User: The target is the plastocyanin-like domain of outer membrane protein H.8 from Neisseria meningitidis serogroup B.

Target sequence: GNCAATVESNDNMQFNTKDIQVSKACKEFTITLKHTGTQPKASMGHNLVIAKAEDMDGVFKDGVGAADTDYVKPDDARVVAHTKLIGGGEEASLTLDPAKLADGEYKFACTFPGHGALMNGKVTLVD

Starting minibinder: GPEENFDEMSLAELFRAVWRMMPRMPPKQRRRLMRAFIELVRENAGGDIEDFRRKLAKLIKRWAREQQ

Computed backbone of the complex, before any changes:
């Protein structure tokens, strides 16, 4: 089956989707984040970070001070997978085991400070 | 820097303006700005977007004056 997805982000602090569907038939699923804008990473950087919905507020809070690690706290056990932070014209990928999504409700978000309140959506495990 | 019309900026442009201002501030002022910015985002992100935009523009205008 299709074991990859592409998500776009832009200079208007938007992802192009509110739902990423991950097939549980895949041994490994790859999500590629593209930044279609032109703004630099330092002022409009985006990443894609996956965690349980109930954990995401904590992931945001602990990431604000973590500029040197892409605004994700080092070794944050709540984070299933994340991309590096990218600027306009760049792309980055993550891989994950779909089985890690089976135990709860998962979301994706950008953890650049302030972006997550507007840039988030569901990660849906499908057949 | 040059005087900008923050009232005409989109929400995303205002977010970028925060990050343009930060390196030019003393460390204590930067911490206050970041705290105020994050709190304003938390308080308004689920609400009316134009009201959120207006409040952010007002915050940024105040801090732009403080740089002078």
């Amino acid at each position: 089956g299709n074991c990859a997805a592409t998500v776009e982000s832009n200079d208007n602090m938007q992802f192009n989707t509110k739902d990423i569907q991950v097939s549980k038939a895949c041994k490994e699923f790859t999500i590629t984040l593209k930044h279609t804008g032109t703004q630099p990473k330092a002022s409009m950087g985006h990443n894609l970070v996956i965690a349980k919905a109930e954990d995401m507020d904590g992931v945001f809070k602990d990431g604000v001070g973590a500029a040197d690690t892409d605004y994700v706290k080092p070794d944050d056990a709540r984070v299933v997978a994340h991309t590096k932070l990218i600027g306009g014209g760049e792309e980055a990928s993550l891989t994950l085991d779909p089985a890690k999504l089976a135990d709860g409700e998962y979301k994706f978000a950008c953890t650049f400070p302030g972006h997550g309140a507007l840039m988030n959506g569901k990660v849906t495990l499908v057949d | 820097g040059p005087e900008e019309n923050f009232d005409e900026m989109s929400l995303a442009e205002l977010f970028r303006a925060v990050w343009r201002m930060m390196p030019r501030m003393p460390p204590k002022q930067r911490r206050r700005l970041m705290r105020a910015f994050i709190e304003l985002v938390r308080e308004n992100a689920g609400g009316d977007i134009e009201d959120f935009r207006r409040k952010l523009a007002k915050l940024i205008k105040r801090w732009a004056r403080e740089q002078q």

Model: All structures and binding changes here are a computational model's predictions, not measurements.

User: What does Phe15Tyr + Arg16Met + Trp19Ala + Met21Leu do in the binder's first helix?

Model: Phe15 rests on target Met13, Gly114 and His115, Arg16 hydrogen-bonds to target Gln39 and touches Met44, and Trp19 covers target Ser43, Phe112 and Pro113. Met21 has no steady partner. The variant ranks far lower than the start, which remains the baseline. No reliable bound arrangement emerges, and no single replacement can be blamed.

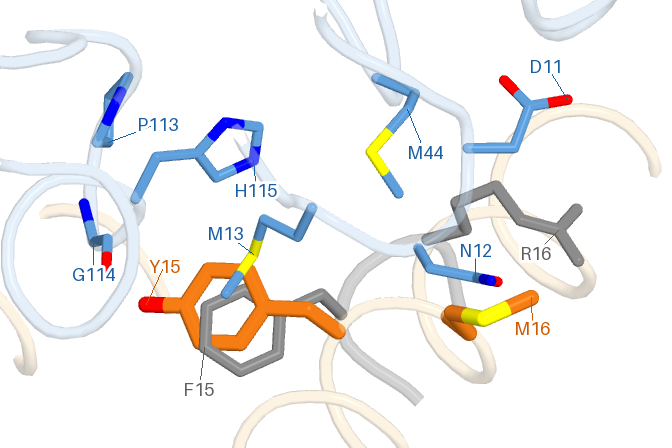
Phe15Tyr and Arg16Met near target Asn12, Met13 and Pro113, with old side chains gray, new ones orange and target residues blue. Throughout, dashed lines are the polar contacts of just the one model drawn; the text goes by what most predictions agree on, which may be fewer bonds.

User: What about Leu11Phe, where the binder's leucine only grazes target Leu118?

Model: It is predicted to be deleterious. The ring reaches from the first helix to target Met13 and Leu118, and binder Phe52 gains target Ala117. These added contacts don't explain the decline.

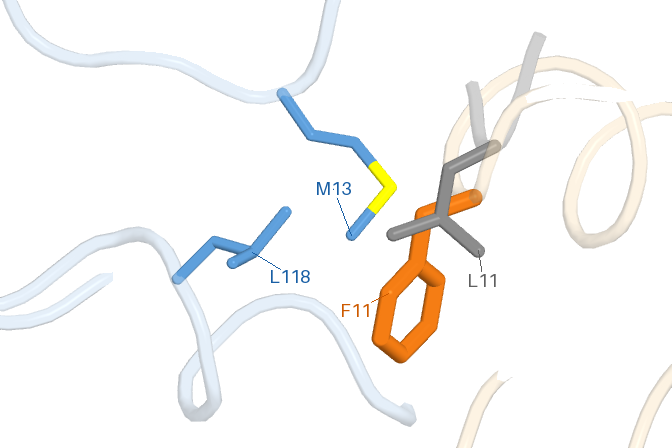
Leu11Phe beside target Met13 and Leu118.

User: And Lys55Glu, in the third helix?

Model: Binder Lys55 makes no lasting target contact. The variant ranks worse. Glutamate makes none either, though binder Phe52 again picks up target Ala117. The charge reversal may act indirectly.

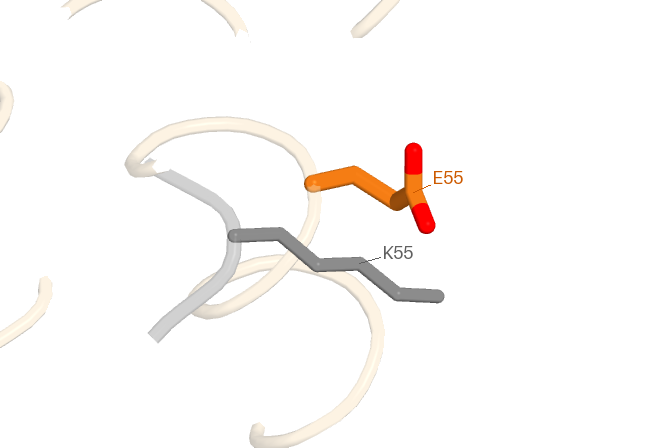
Lys55Glu, with no target residue near enough to draw.

User: How does Arg16Lys + Ile38Pro fare?

Model: Arg16 meets target Gln39 and Met44, while Ile38, in the second helix, leans on target Pro113. The pair ranks far worse, and the binder cannot be placed with confidence. Proline may disrupt the helix, and lysine lacks arginine's branched hydrogen-bonding group, so either could be responsible.

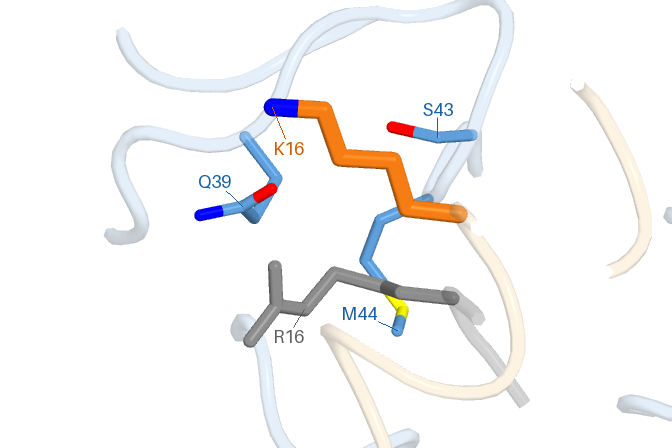
Arg16Lys near target Gln39, Ser43 and Met44.

User: What if Arg16Gln alone replaces that partner of target Gln39 and Met44?

Model: This is predicted to be strongly deleterious, leaving no dependable pose. Arginine therefore matters in its own right here. Glutamine can hydrogen-bond too, but probably lacks the necessary reach or charge.

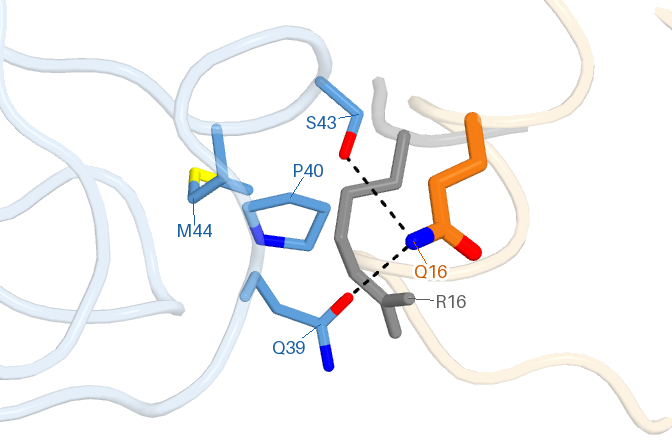
Arg16Gln near target Gln39, Pro40, Ser43 and Met44.

User: Binder Ala45 sits in a loop against target Ala117. What happens with Ala45Val?

Model: It ranks higher and becomes the baseline. Valine lies against Asp57, Phe60 and Lys61 on a target helix, where its branched side chain plausibly covers nonpolar surface that alanine cannot. Binder Arg16 also gains a hydrogen bond to target Asn12, and binder Ile49 meets target Ala117.

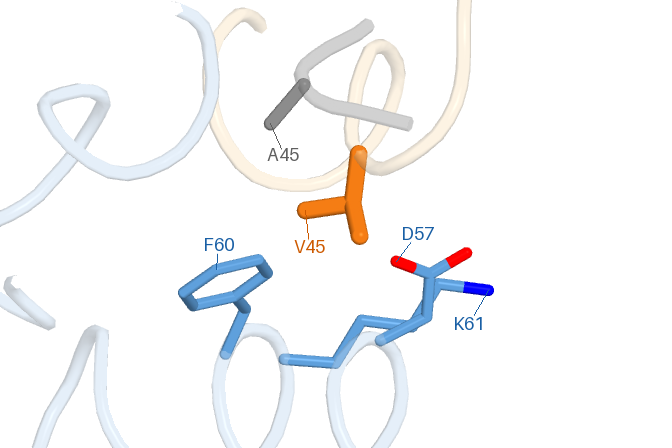
Ala45Val by target Asp57, Phe60 and Lys61, with the old binder overlaid on the new pose.

User: How about Phe15Tyr + Trp19Leu on that baseline?

Model: Here Phe15 touches target Met13, Pro113, Gly114 and His115, and Trp19 touches target Ser43 and Phe112. The variant ranks lower. Tyrosine contacts target Met13, Phe112 and His115 and hydrogen-bonds to the Pro113 backbone, while leucine keeps only Ser43. Lost tryptophan packing may contribute, but the effects aren't separated.

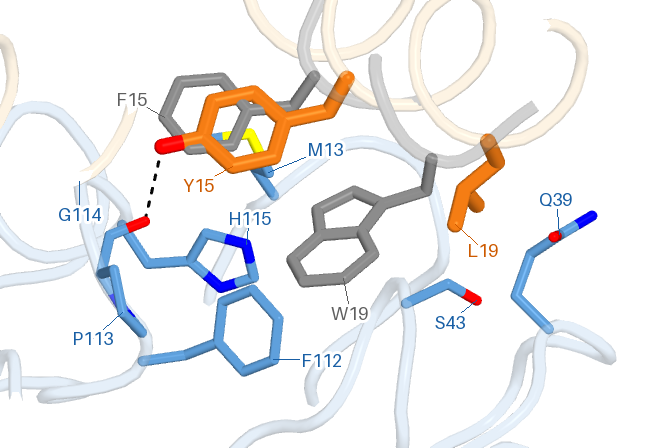
Phe15Tyr and Trp19Leu near target Met13, Ser43, Phe112 and Pro113.

User: And Arg16Gln + Trp19Tyr?

Model: Arg16 now hydrogen-bonds to target Asn12 and the Asp11 backbone, besides touching Gln39 and Met44. Trp19 lies on target Ser43 and Phe112. This combination ranks far lower and yields no trustworthy placement. That echoes Arg16Gln alone, so it says little about tyrosine.

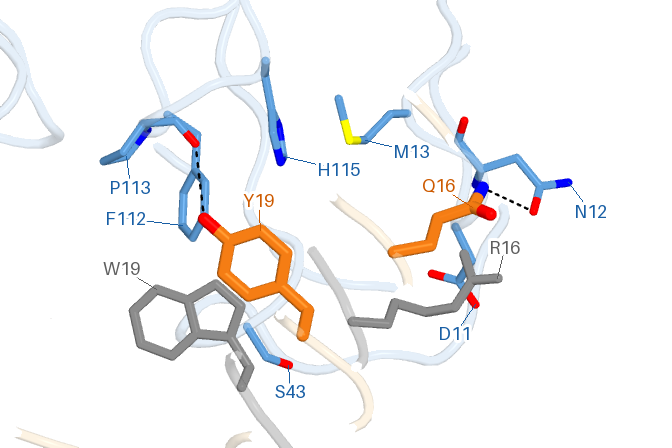
Trp19Tyr and Arg16Gln near target Asp11, Asn12, Ser43 and Phe112.

User: What does Val45Leu do, where valine meets target Asp57, Phe60 and Lys61?

Model: It ranks far worse. Leucine keeps target Phe60 but trades Asp57 and Lys61 for Gly116 and Ala117. With valine ahead of both alanine and leucine, the site seems to favor a particular size and shape over sheer hydrophobic bulk.

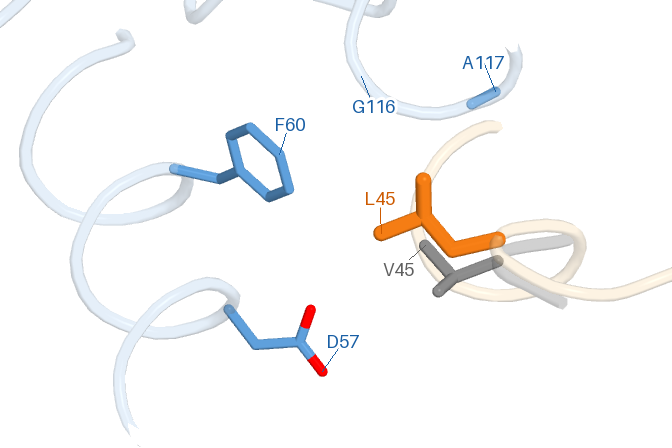
Val45Leu by target Asp57, Phe60, Gly116 and Ala117, with the old binder overlaid on the new pose.

User: What about Phe15Glu + Ile38Asp + Gly46Asn + Phe52Tyr?

Model: Phe15 sits on target Met13 and Pro113 through His115, and Ile38 on target Val64 and Pro113. The binder's loop residue Gly46 skims target Asp57, and its third-helix Phe52 touches target Gly114 and Ala117. The set is predicted to be deleterious.

Glu15 and Asp38 both lose target Pro113, Tyr52 loses target Ala117, and binder Arg16 loses its bond to target Asn12. In exchange, binder Asn46 and Arg42 hydrogen-bond to target Asp57 and the Lys61 backbone respectively, and binder Trp19 and Phe37 reach Pro113. The cost of putting carboxylates on nonpolar surface may outweigh those gains.

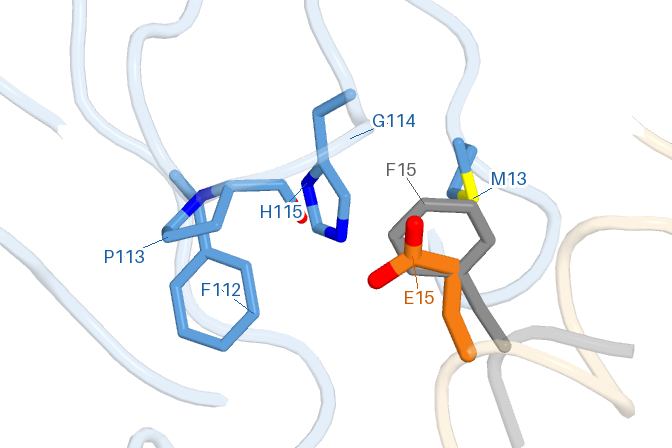
Phe15Glu near target Met13 and Phe112 through His115.

User: How does Arg42Gln + Phe52Leu compare?

Model: Arg42, in the binder's second helix, touches target Val64, and Phe52 covers target Gly114 and Ala117. The variant ranks worse. Glutamine keeps Val64 and hydrogen-bonds to the target's Lys61 backbone, but leucine merely brushes Ala117. Losing the ring's packing is a plausible cause.

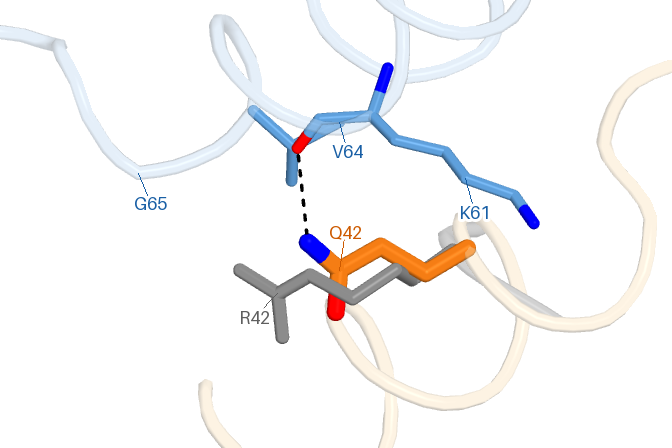
Arg42Gln near target Lys61, Val64 and Gly65.

User: And Ala12Pro + Ile38Leu?

Model: Ala12, early in the binder's first helix, contacts target Asn12 and Met13, while Ile38 contacts target Val64 and Pro113. The pair is predicted to be beneficial and joins Val45 in the baseline. Both positions keep their partners and proline adds target Leu118, though binder Arg16 leaves target Gln39. Proline is often tolerated near a helix's start, and leucine may fit better, so either could supply the gain.

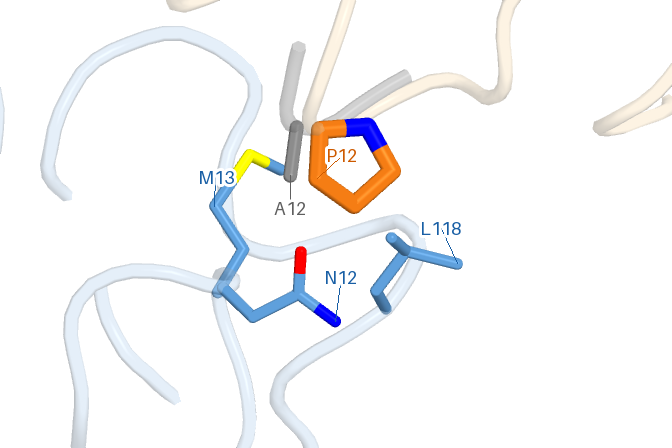
Ala12Pro beside target Asn12, Met13 and Leu118.

User: What comes of Leu11Met + Trp19Leu + Phe37Leu + Val45Asp?

Model: Leu11 touches target Leu118, Trp19 meets target Ser43 and Phe112, second-helix Phe37 grazes target Pro113, and Val45 rests on target Asp57, Phe60 and Lys61. The variant ranks lower.

The binder shifts, putting Met11 on target Asn12 and Met13, Leu19 on target Ala42 and Ser43, and Leu37 on target Pro113. Binder Pro12 swaps its partners for target Gln39, and Asp45 finds no steady contact. Aspartate may be repelled by target Asp57, though the shift obscures individual effects.

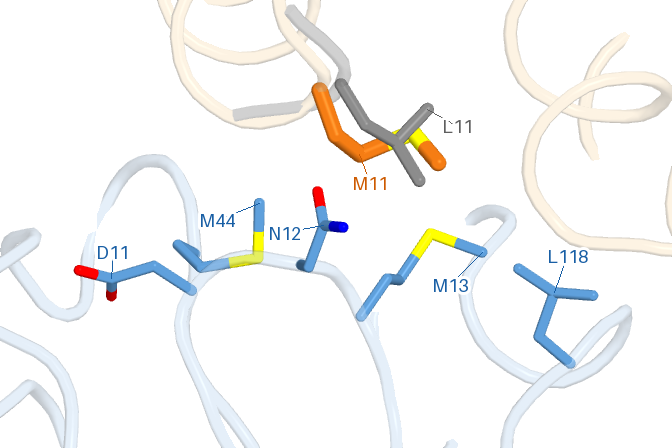
Leu11Met near target Asn12, Met13 and Leu118, with the old binder overlaid on the new pose.

User: What does Phe15Tyr do alone, with phenylalanine now on target Met13, Gly114 and His115?

Model: It is predicted to be neutral, so the baseline stands. Tyrosine keeps those partners, adding target Phe112 and a hydrogen bond to the Pro113 backbone. Binder Trp19 gains target Ala42 and a bond to the Ser43 backbone. The hydroxyl's new bond may only repay the cost of shedding water.

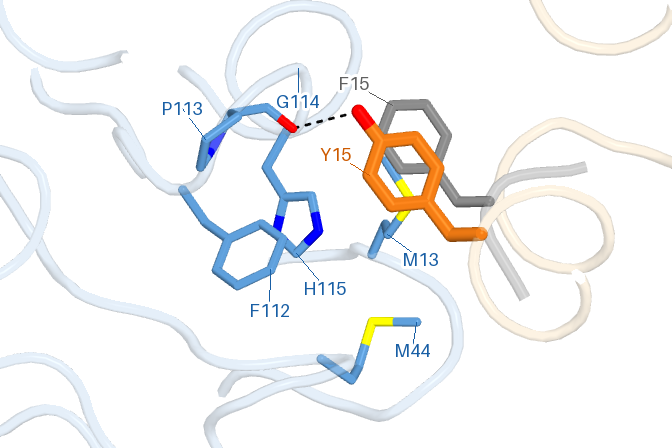
Phe15Tyr near target Met13, Phe112, Pro113 and His115.

User: How about Phe15Tyr + Trp19Ala + Arg42Tyr + Ile49Val?

Model: Phe15 starts with the same partners, Trp19 with target Ser43 and Phe112, Arg42 with target Lys61 and Val64, and third-helix Ile49 with target Leu118. This variant ranks better, and all four replacements enter the baseline.

Tyr15 again reaches target Phe112 and bonds to the Pro113 backbone. Ala19 hardly reaches target Gln39 and Ser43, Tyr42 lies on target Lys61, and Val49 on target Ala117. Tryptophan is evidently dispensable in this setting. Since Phe15Tyr alone is neutral, the gain probably involves the other replacements or their combination.

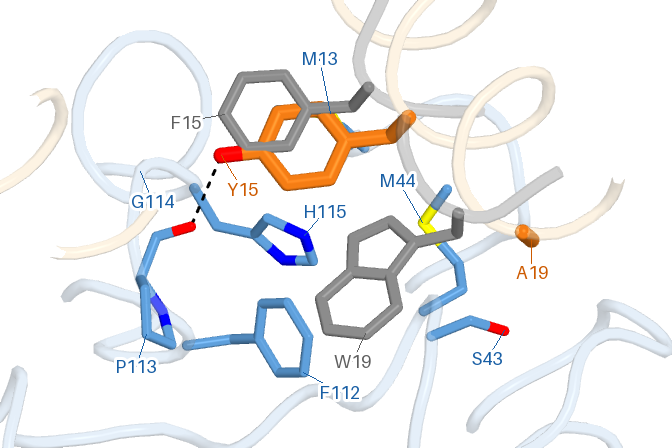
Phe15Tyr and Trp19Ala near target Met13, Ser43, Phe112 and Pro113.

User: And Tyr15Phe + Leu38Tyr + Val45Ala + Phe52Leu?

Model: Tyr15 has its backbone bond and touches target Met13, Phe112 and His115. Leu38 spans target Val64 and Pro113, Val45 meets target Asp57, Phe60 and Lys61, and Phe52 covers target Gly114. The result ranks far lower.

Phe15 loses the bond and trades target Phe112 for Gly114, Tyr38 keeps only target Val64, Ala45 just skims target Ala117, and Leu52 has no stable partner. Thinner packing at several sites likely adds up.

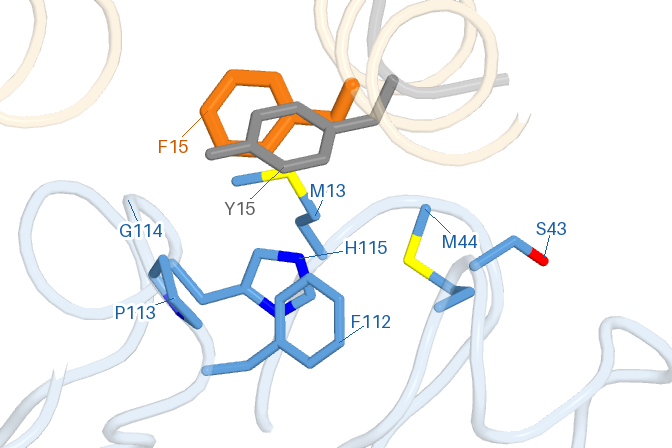
Tyr15Phe near target Met13 and Phe112 through His115.

User: Which design is best overall, and what does this target want?

Model: The best carries Ala12Pro + Phe15Tyr + Trp19Ala + Ile38Leu + Arg42Tyr + Ala45Val + Ile49Val. It ranks far higher than the start, with a confidently predicted interface.

Final sequence: GPEENFDEMSLPELYRAVARMMPRMPPKQRRRLMRAFLELVYENVGGDVEDFRRKLAKLIKRWAREQQ

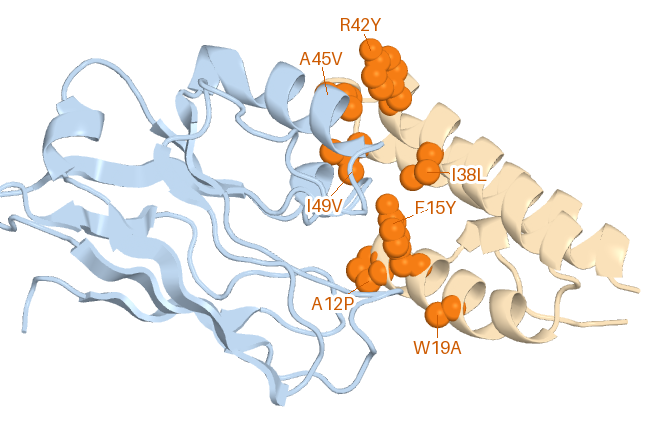
The final complex, with the target pale blue, the binder pale orange and side chains that differ from the start as orange spheres.

The predictions most clearly favor arginine at binder position 16, hydrogen-bonding to target Asn12 and the Asp11 backbone, and compact, branched valine at 45, against target Asp57, Phe60 and Lys61. At 15, phenylalanine or tyrosine suits the surface around target Met13 and His115.

With less direct evidence, they favor largely nonpolar packing around these anchors. Binder Leu11 and Pro12 cover target Met13 and Leu118, while binder Phe37, Leu38 and Val41 surround target Pro113. Binder Tyr42, Val49 and Phe52 meet target Lys61, Ala117 and Gly114 respectively. Position 19 can be small in this setting.

The predictions argue against replacing binder Arg16, putting alanine or leucine at 45, and making Leu11Phe or Lys55Glu. Acidic residues at 15, 38 or 45, proline at 38 and leucine at 52 also look unfavorable, though each appears only alongside other replacements.